# Designing a minibinder for a heavy-metal-associated domain

The target is a heavy-metal-associated domain-containing protein from Streptomycetaceae.

Target sequence: MSWLRRRKAPTADREAADPGAVVLRIQGMHCSSCVRLIDAELEELPGVRSARTSRRDARAVVQLDQRGAVHADDLVATVERAGYRAVPIN

Starting binder: NNPFLRKFRGLGMTRAETKQDALIWFAAFLAVYRRVQRILRAGGGMSERSRRKFERLLRYARQEMDDLAELIRAQGNAAELREFARILA

Modelled complex:
Amino acid sequence: MSWLRRRKAPTADREAADPGAVVLRIQGMHCSSCVRLIDAELEELPGVRSARTSRRDARAVVQLDQRGAVHADDLVATVERAGYRAVPIN
Amino acid sequence: NNPFLRKFRGLGMTRAETKQDALIWFAAFLAVYRRVQRILRAGGGMSERSRRKFERLLRYARQEMDDLAELIRAQGNAAELREFARILA
């Protein structure tokens, strides 16, 4: 039962956003694999260092290689291609 | 010590909520599974590391779908399970 043992996943809910991070509000997440998919697709974009999505907070914190490395519209488009709605909130 | 009940408690489900919520969660995992399938089939320009990452996610989503399908069939909802699979194909 792998998903129960993996409930100790990194605590994106508790991580403070770095000053250059883009924070997205996300709607339509109903399961743990939604979070994994969104993080995986965002991290495929050149210029994204990491993405940490929280279903509880309905947010993704996207760390960039440097400020402005990826336009927020491209991050939103990526999440929308994955099947969810997103808007930047910072 | 029912493993299905522990699994659903870990996802925030209760016994009173399991029937409809299991179908909703199955549909959500199926949607992820289908999206990852499309990503892997498109394939172009993907590094081997990225391909392996999406392959792991595919297996994870499939395992979650299989576990939920077992619960849904035990509830007598096999027809609803087939309908969700058809809609999201």
């Amino acid at each position: 039962m792998s998903w129960l043992r993996r409930r100790k996943a990194p605590t994106a809910d508790r991580e403070a956003a770095d000053p250059g991070a883009v924070v997205l509000r996300i709607q339509g997440m109903h399961c743990s694999s939604c979070v994994r998919l969104i993080d995986a697709e965002l991290e495929e974009l050149p210029g994204v260092r990491s993405a940490r999505t929280s279903r509880r907070d309905a947010r993704a914190v996207v760390q960039l290689d440097q400020r402005g490395a990826v336009h927020a519209d491209d991050l939103v488009a990526t999440v929308e291609r994955a099947g969810y709605r997103a808007v930047p909130i910072n | 010590n029912n493993p299905f009940l522990r699994k659903f408690r870990g996802l925030g489900m209760t016994r009173a909520e399991t029937k409809q919520d299991a179908l909703i969660w199955f549909a959500a995992f199926l949607a992820v599974y289908r999206r990852v399938q499309r990503i892997l089939r498109a394939g172009g320009g993907m590094s081997e590391r990225s391909r392996r990452k999406f392959e792991r996610l595919l297996r994870y989503a499939r395992q979650e779908m299989d576990d939920l399908a077992e619960l849904i069939r035990a509830q007598g909802n096999a027809a609803e399970l087939r309908e969700f699979a058809r809609i999201l194909a």

All structures and binding effects described here are computational predictions, with no experimental measurements behind them.

## 1. A28T

Problem: What happens when A28T puts threonine in the binder's second helix?

Solution: The mutant is predicted to bind far more weakly, so alanine stays. Both side chains rest against target C31, and that contact alone does not explain the loss. Threonine's branched, polar side chain may fit poorly in a space suited to a methyl group.

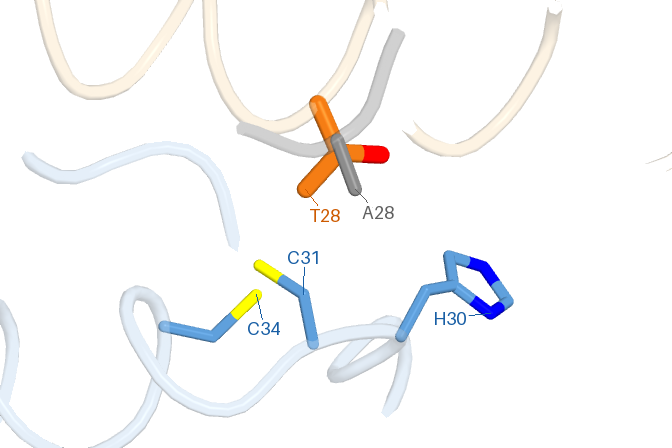
A28T near target H30, C31 and C34, with the old side chain gray, the new one orange and target residues blue. Dashes in these pictures mark polar contacts in a single prediction; the text follows the consensus of the predictions, so the two can differ.

## 2. L11Y

Problem: How does L11Y, an aromatic substitution in a binder loop, fare?

Solution: Predicted binding is about the same, and the baseline stands. Leucine only grazes target R55, and tyrosine brushes R55 and S32, apparently too lightly to matter.

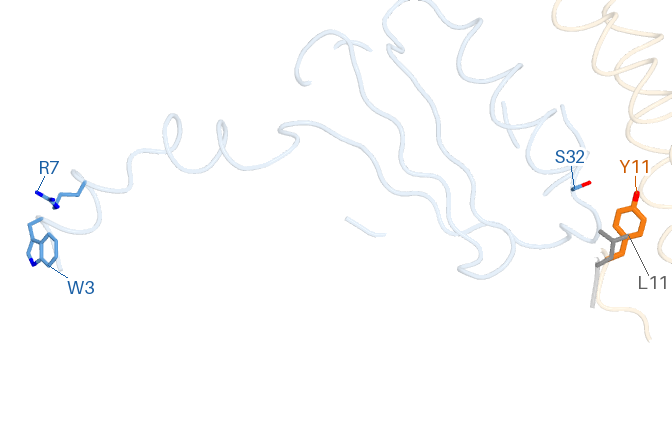
L11Y with target W3, R7 and S32.

## 3. V32H

Problem: V32H places a polar ring in the second helix. What follows?

Solution: A predicted loss follows, and valine is kept. Valine lies against target S33 and L37. With histidine the binder adopts a different pose, where the ring meets target A40 and hydrogen-bonds to E44. The new bond seemingly cannot make up for valine's compact, nonpolar fit.

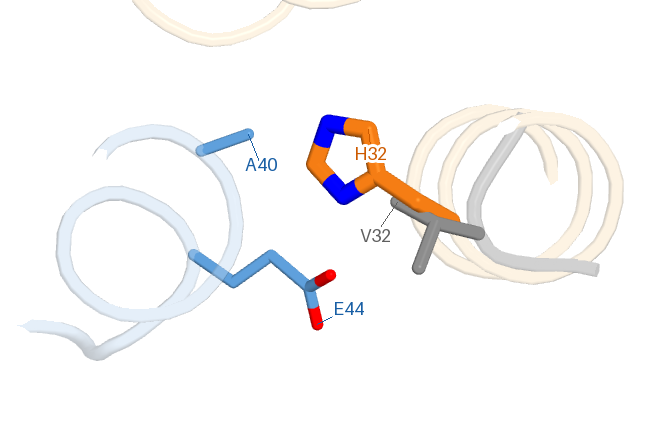
V32H with target A40 and E44, the old binder overlaid on the new pose.

## 4. F54N

Problem: What does F54N, trading a ring for a small amide, do in the third helix?

Solution: It brings a large predicted loss and is dropped. Phenylalanine covers target A40, E41 and E44, probably using the nonpolar stems of the glutamates. The mutant cannot be placed reliably on the target, so its contacts are unknown.

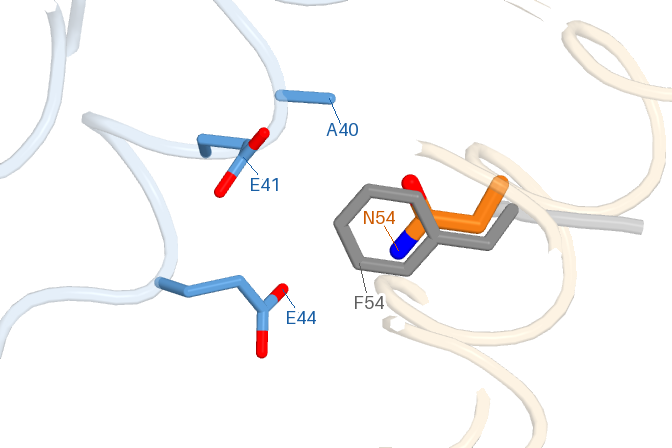
F54N overlaid on the earlier design's pose, beside target A40, E41 and E44.

## 5. W25Q

Problem: How does the binder respond when W25Q replaces a second-helix tryptophan?

Solution: It is predicted to bind more tightly, and this mutant becomes the baseline. Either residue only skims target H30, but binder I24 now settles against H30, and binder R35 against target A82. Removing the bulky ring may let the helix seat better.

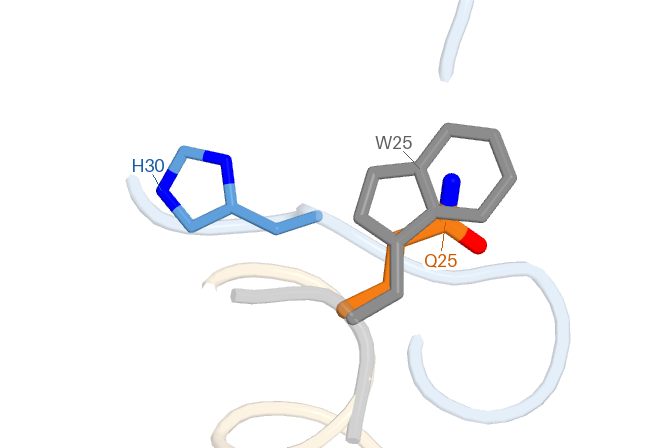
W25Q beside target H30.

## 6. F29A

Problem: One turn along, F29A cuts phenylalanine back to a methyl group. What is the effect?

Solution: The result is a predicted gain, making W25Q/F29A the baseline. Alanine keeps the contact with target C31 and gives up S33. Binder K53 gains a hydrogen bond to the backbone of target A40, while binder Y60 gains one to target R36 and leans on S32. Binder R35 loses its packing with target R81 and A82 and its bond to the R81 backbone. The smaller residue may allow a fit that favors the third helix.

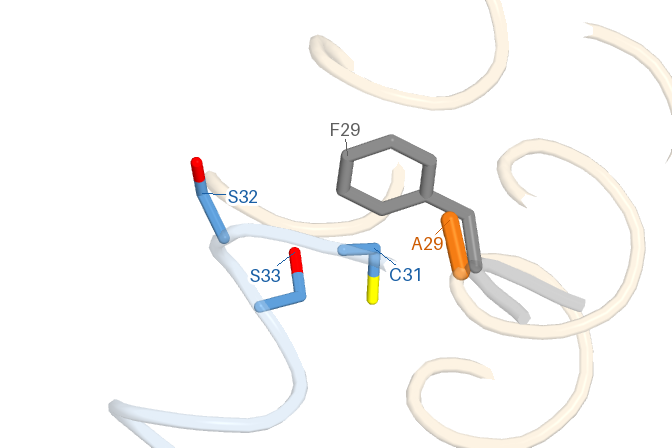
F29A with target C31, S32 and S33.

## 7. Y60F

Problem: Does removing a third-helix hydroxyl through Y60F matter?

Solution: Predicted binding hardly changes, and tyrosine remains. Phenylalanine still lies across target S32, S33 and R36 but cannot hydrogen-bond to R36, which suggests that this bond adds little.

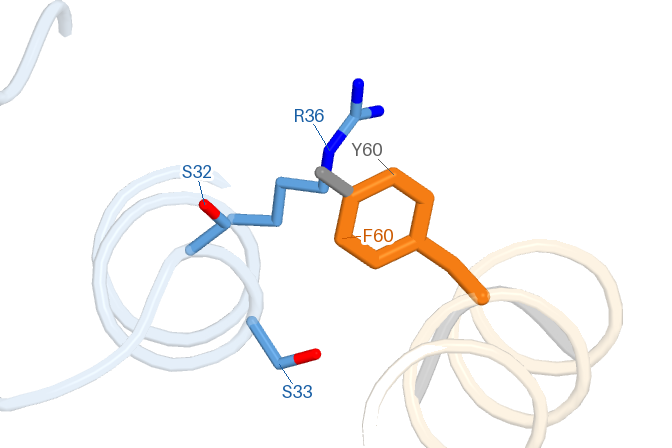
Y60F with target S32, S33 and R36.

## 8. D21E

Problem: What comes of lengthening an acidic second-helix side chain with D21E?

Solution: The mutation is predicted to be neutral and is not kept. Aspartate has no lasting partner on the target, while glutamate just reaches target R55. Opposite charges attract, but this encounter is probably too glancing to help.

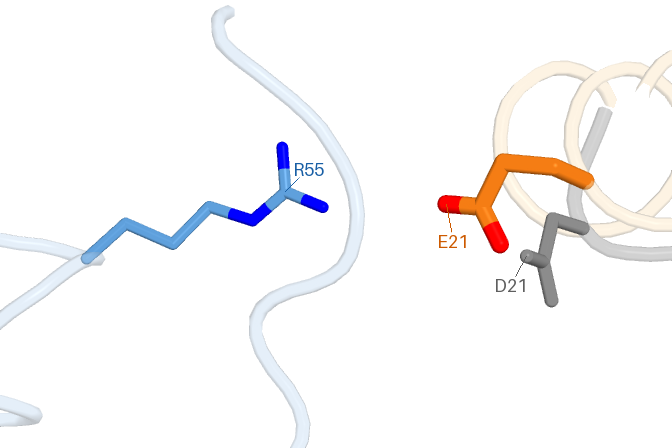
D21E near target R55.

## 9. F84L

Problem: How does F84L, a smaller hydrophobic residue late in the third helix, compare?

Solution: It comes out about level in predicted binding, so the baseline holds. Neither residue engages the target consistently, which fits the lack of effect.

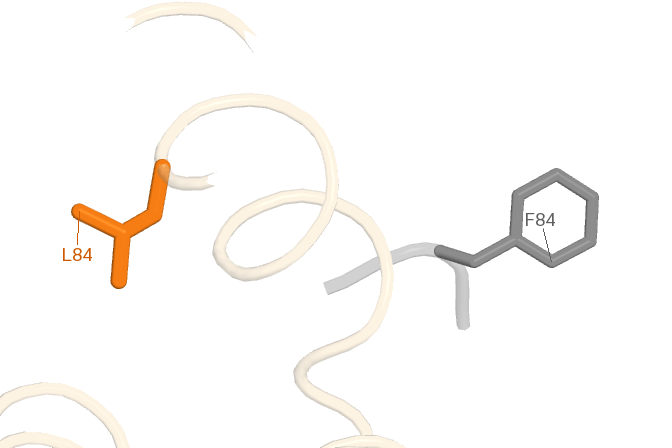
F84L with the old binder overlaid on the new pose and no target residue close enough to draw.

## 10. Y60Q

Problem: What if Y60Q exchanges the binder's tyrosine ring for a flexible amide?

Solution: There is no clear predicted gain or loss, and Y60 stays. Glutamine keeps contact with target R36 but loses the hydrogen bond and the packing against S32 and S33. An aromatic ring appears optional here.

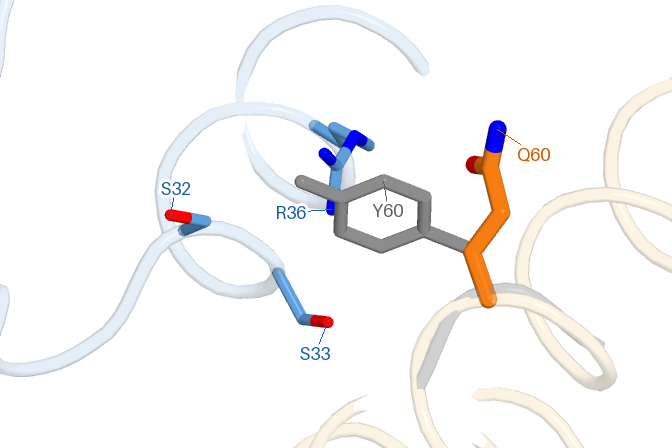
Y60Q beside target S32, S33 and R36.

## 11. E55Q

Problem: E55Q removes a negative charge from the third helix. Does binding respond?

Solution: The prediction is essentially unchanged, and the mutation is set aside. Although next to binder F54 in sequence, neither glutamate nor glutamine holds a contact with the target. Consecutive residues in a helix point in different directions.

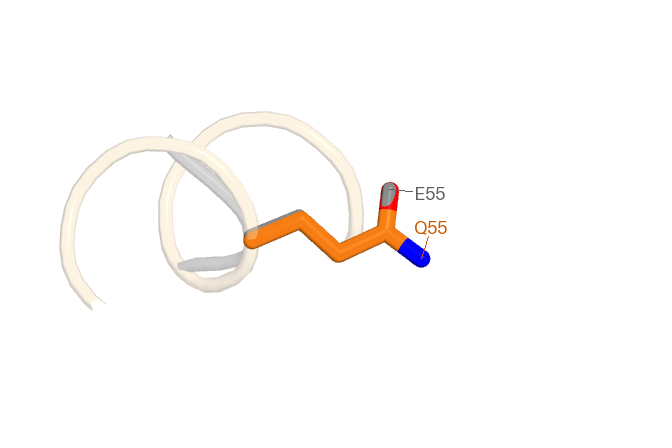
E55Q, with no target residue near enough to show.

## 12. Y60H

Problem: How does histidine serve in place of tyrosine in Y60H?

Solution: The mutant is predicted to bind about as tightly as the baseline, which is retained. Histidine sits against target S32 and R36, preserves the hydrogen bond to R36 and adds one to S33. Binder E64 also gains a bond to target S32. Extra hydrogen bonds may bring little because polar groups give up water to form them.

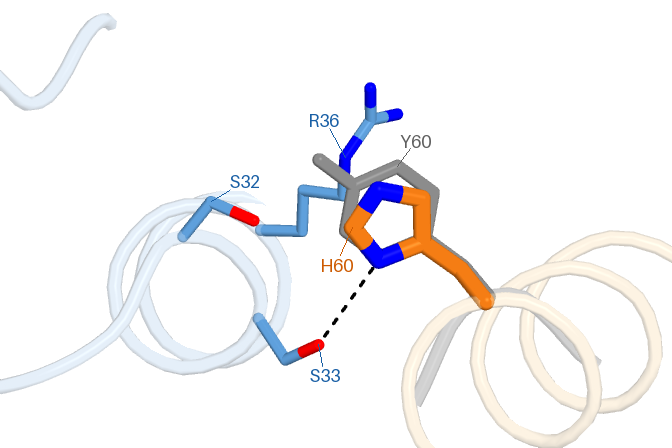
Y60H alongside target S32, S33 and R36.

## 13. E64T

Problem: What happens when E64T puts a short, neutral residue in the third helix?

Solution: Binding is predicted to weaken, so glutamate stays. It nestles against target C31 and S32, hydrogen-bonding to the backbone of S32 and S33 and to the S33 side chain. Threonine merely grazes S33 and probably lacks the reach for this network. Binder K7 also ends up near target R55, a potentially repulsive pairing.

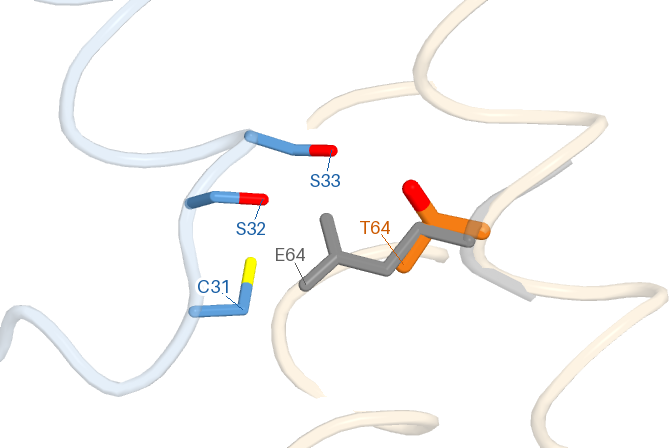
E64T with target C31, S32 and S33.

## 14. Q25S

Problem: What does shrinking binder position 25 further, with Q25S, do?

Solution: Predicted binding stays much the same, and glutamine is carried forward. Its faint contacts with target H30, C31 and R55 give way to a hydrogen bond from serine to the H30 backbone. Shedding tryptophan's bulk may matter more than which smaller polar residue replaces it.

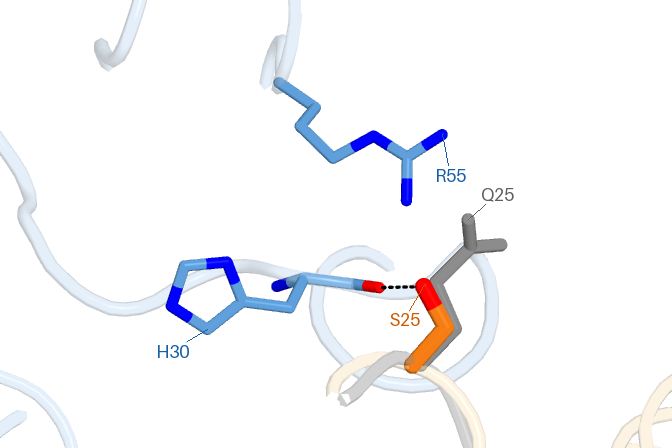
Q25S near target H30 and R55.

## 15. F4H

Problem: Does a more polar ring in the first helix, F4H, make a difference?

Solution: No real change is predicted, and the baseline continues. Neither ring makes persistent contact with the target, so there is little at the interface to alter.

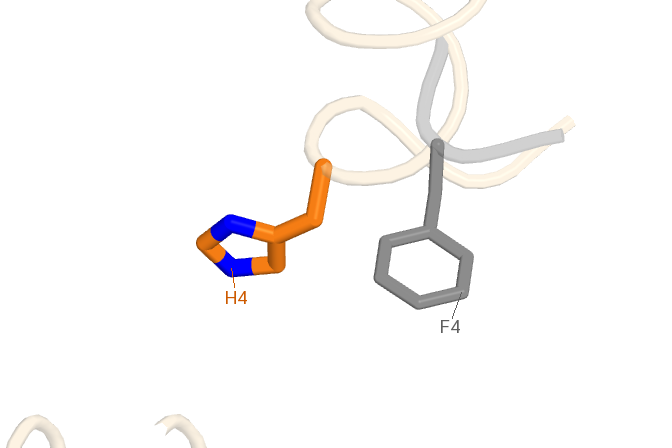
F4H with the old binder overlaid on the new pose and no target residue within drawing range.

## 16. R35D

Problem: R35D reverses a charge on the second helix. How does it fare?

Solution: The predicted loss is large, and arginine is retained. Arginine lies along target L37 and forms a salt bridge with E41, despite the nearby positive charge of target R81. Aspartate only brushes target A82, the pose shifts, and binder I39 loses contact with target E41. Both length and charge may contribute.

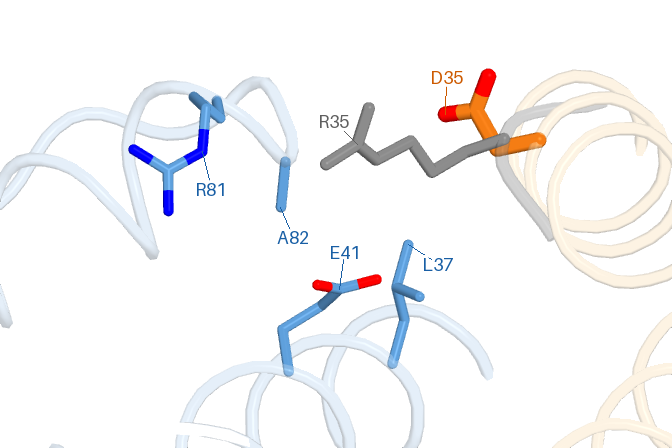
R35D with target L37, E41, R81 and A82.

## What this target wants from a binder

The best design overall is W25Q/F29A, predicted to bind far more tightly than the start.

Final sequence: NNPFLRKFRGLGMTRAETKQDALIQFAAALAVYRRVQRILRAGGGMSERSRRKFERLLRYARQEMDDLAELIRAQGNAAELREFARILA

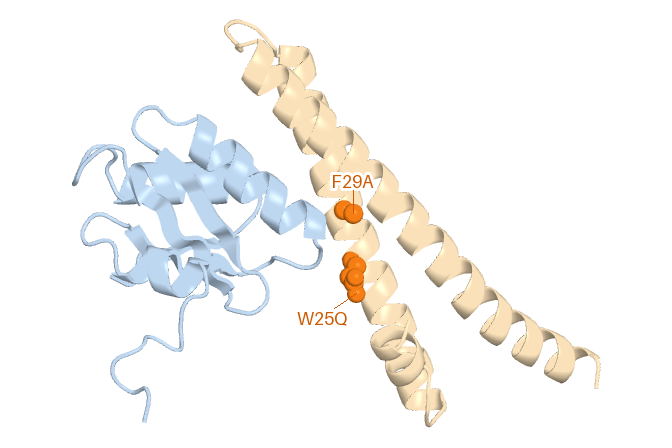
The final complex, with the target pale blue, the binder pale orange and the W25Q/F29A side chains as orange spheres.

The predictions favor an interface carried by the binder's second and third helices. Near target H30 and C31, they favor modest size: alanine at binder positions 28 and 29, and glutamine or serine at 25. Along the target helix, they favor a compact hydrophobic residue at binder position 32 and a large one at 54. Long, charged side chains suit positions 35 and 64, with arginine pairing with target E41 and glutamate bonding to target S32 and S33.

Binder I24, I39, S50, K53 and L57 also make modelled contacts, though their preferences are untested. Position 60 accepts tyrosine, phenylalanine, glutamine or histidine about equally. The predictions argue against bulky rings at 25 and 29, threonine at 28 or 64, histidine at 32, asparagine at 54 and aspartate at 35.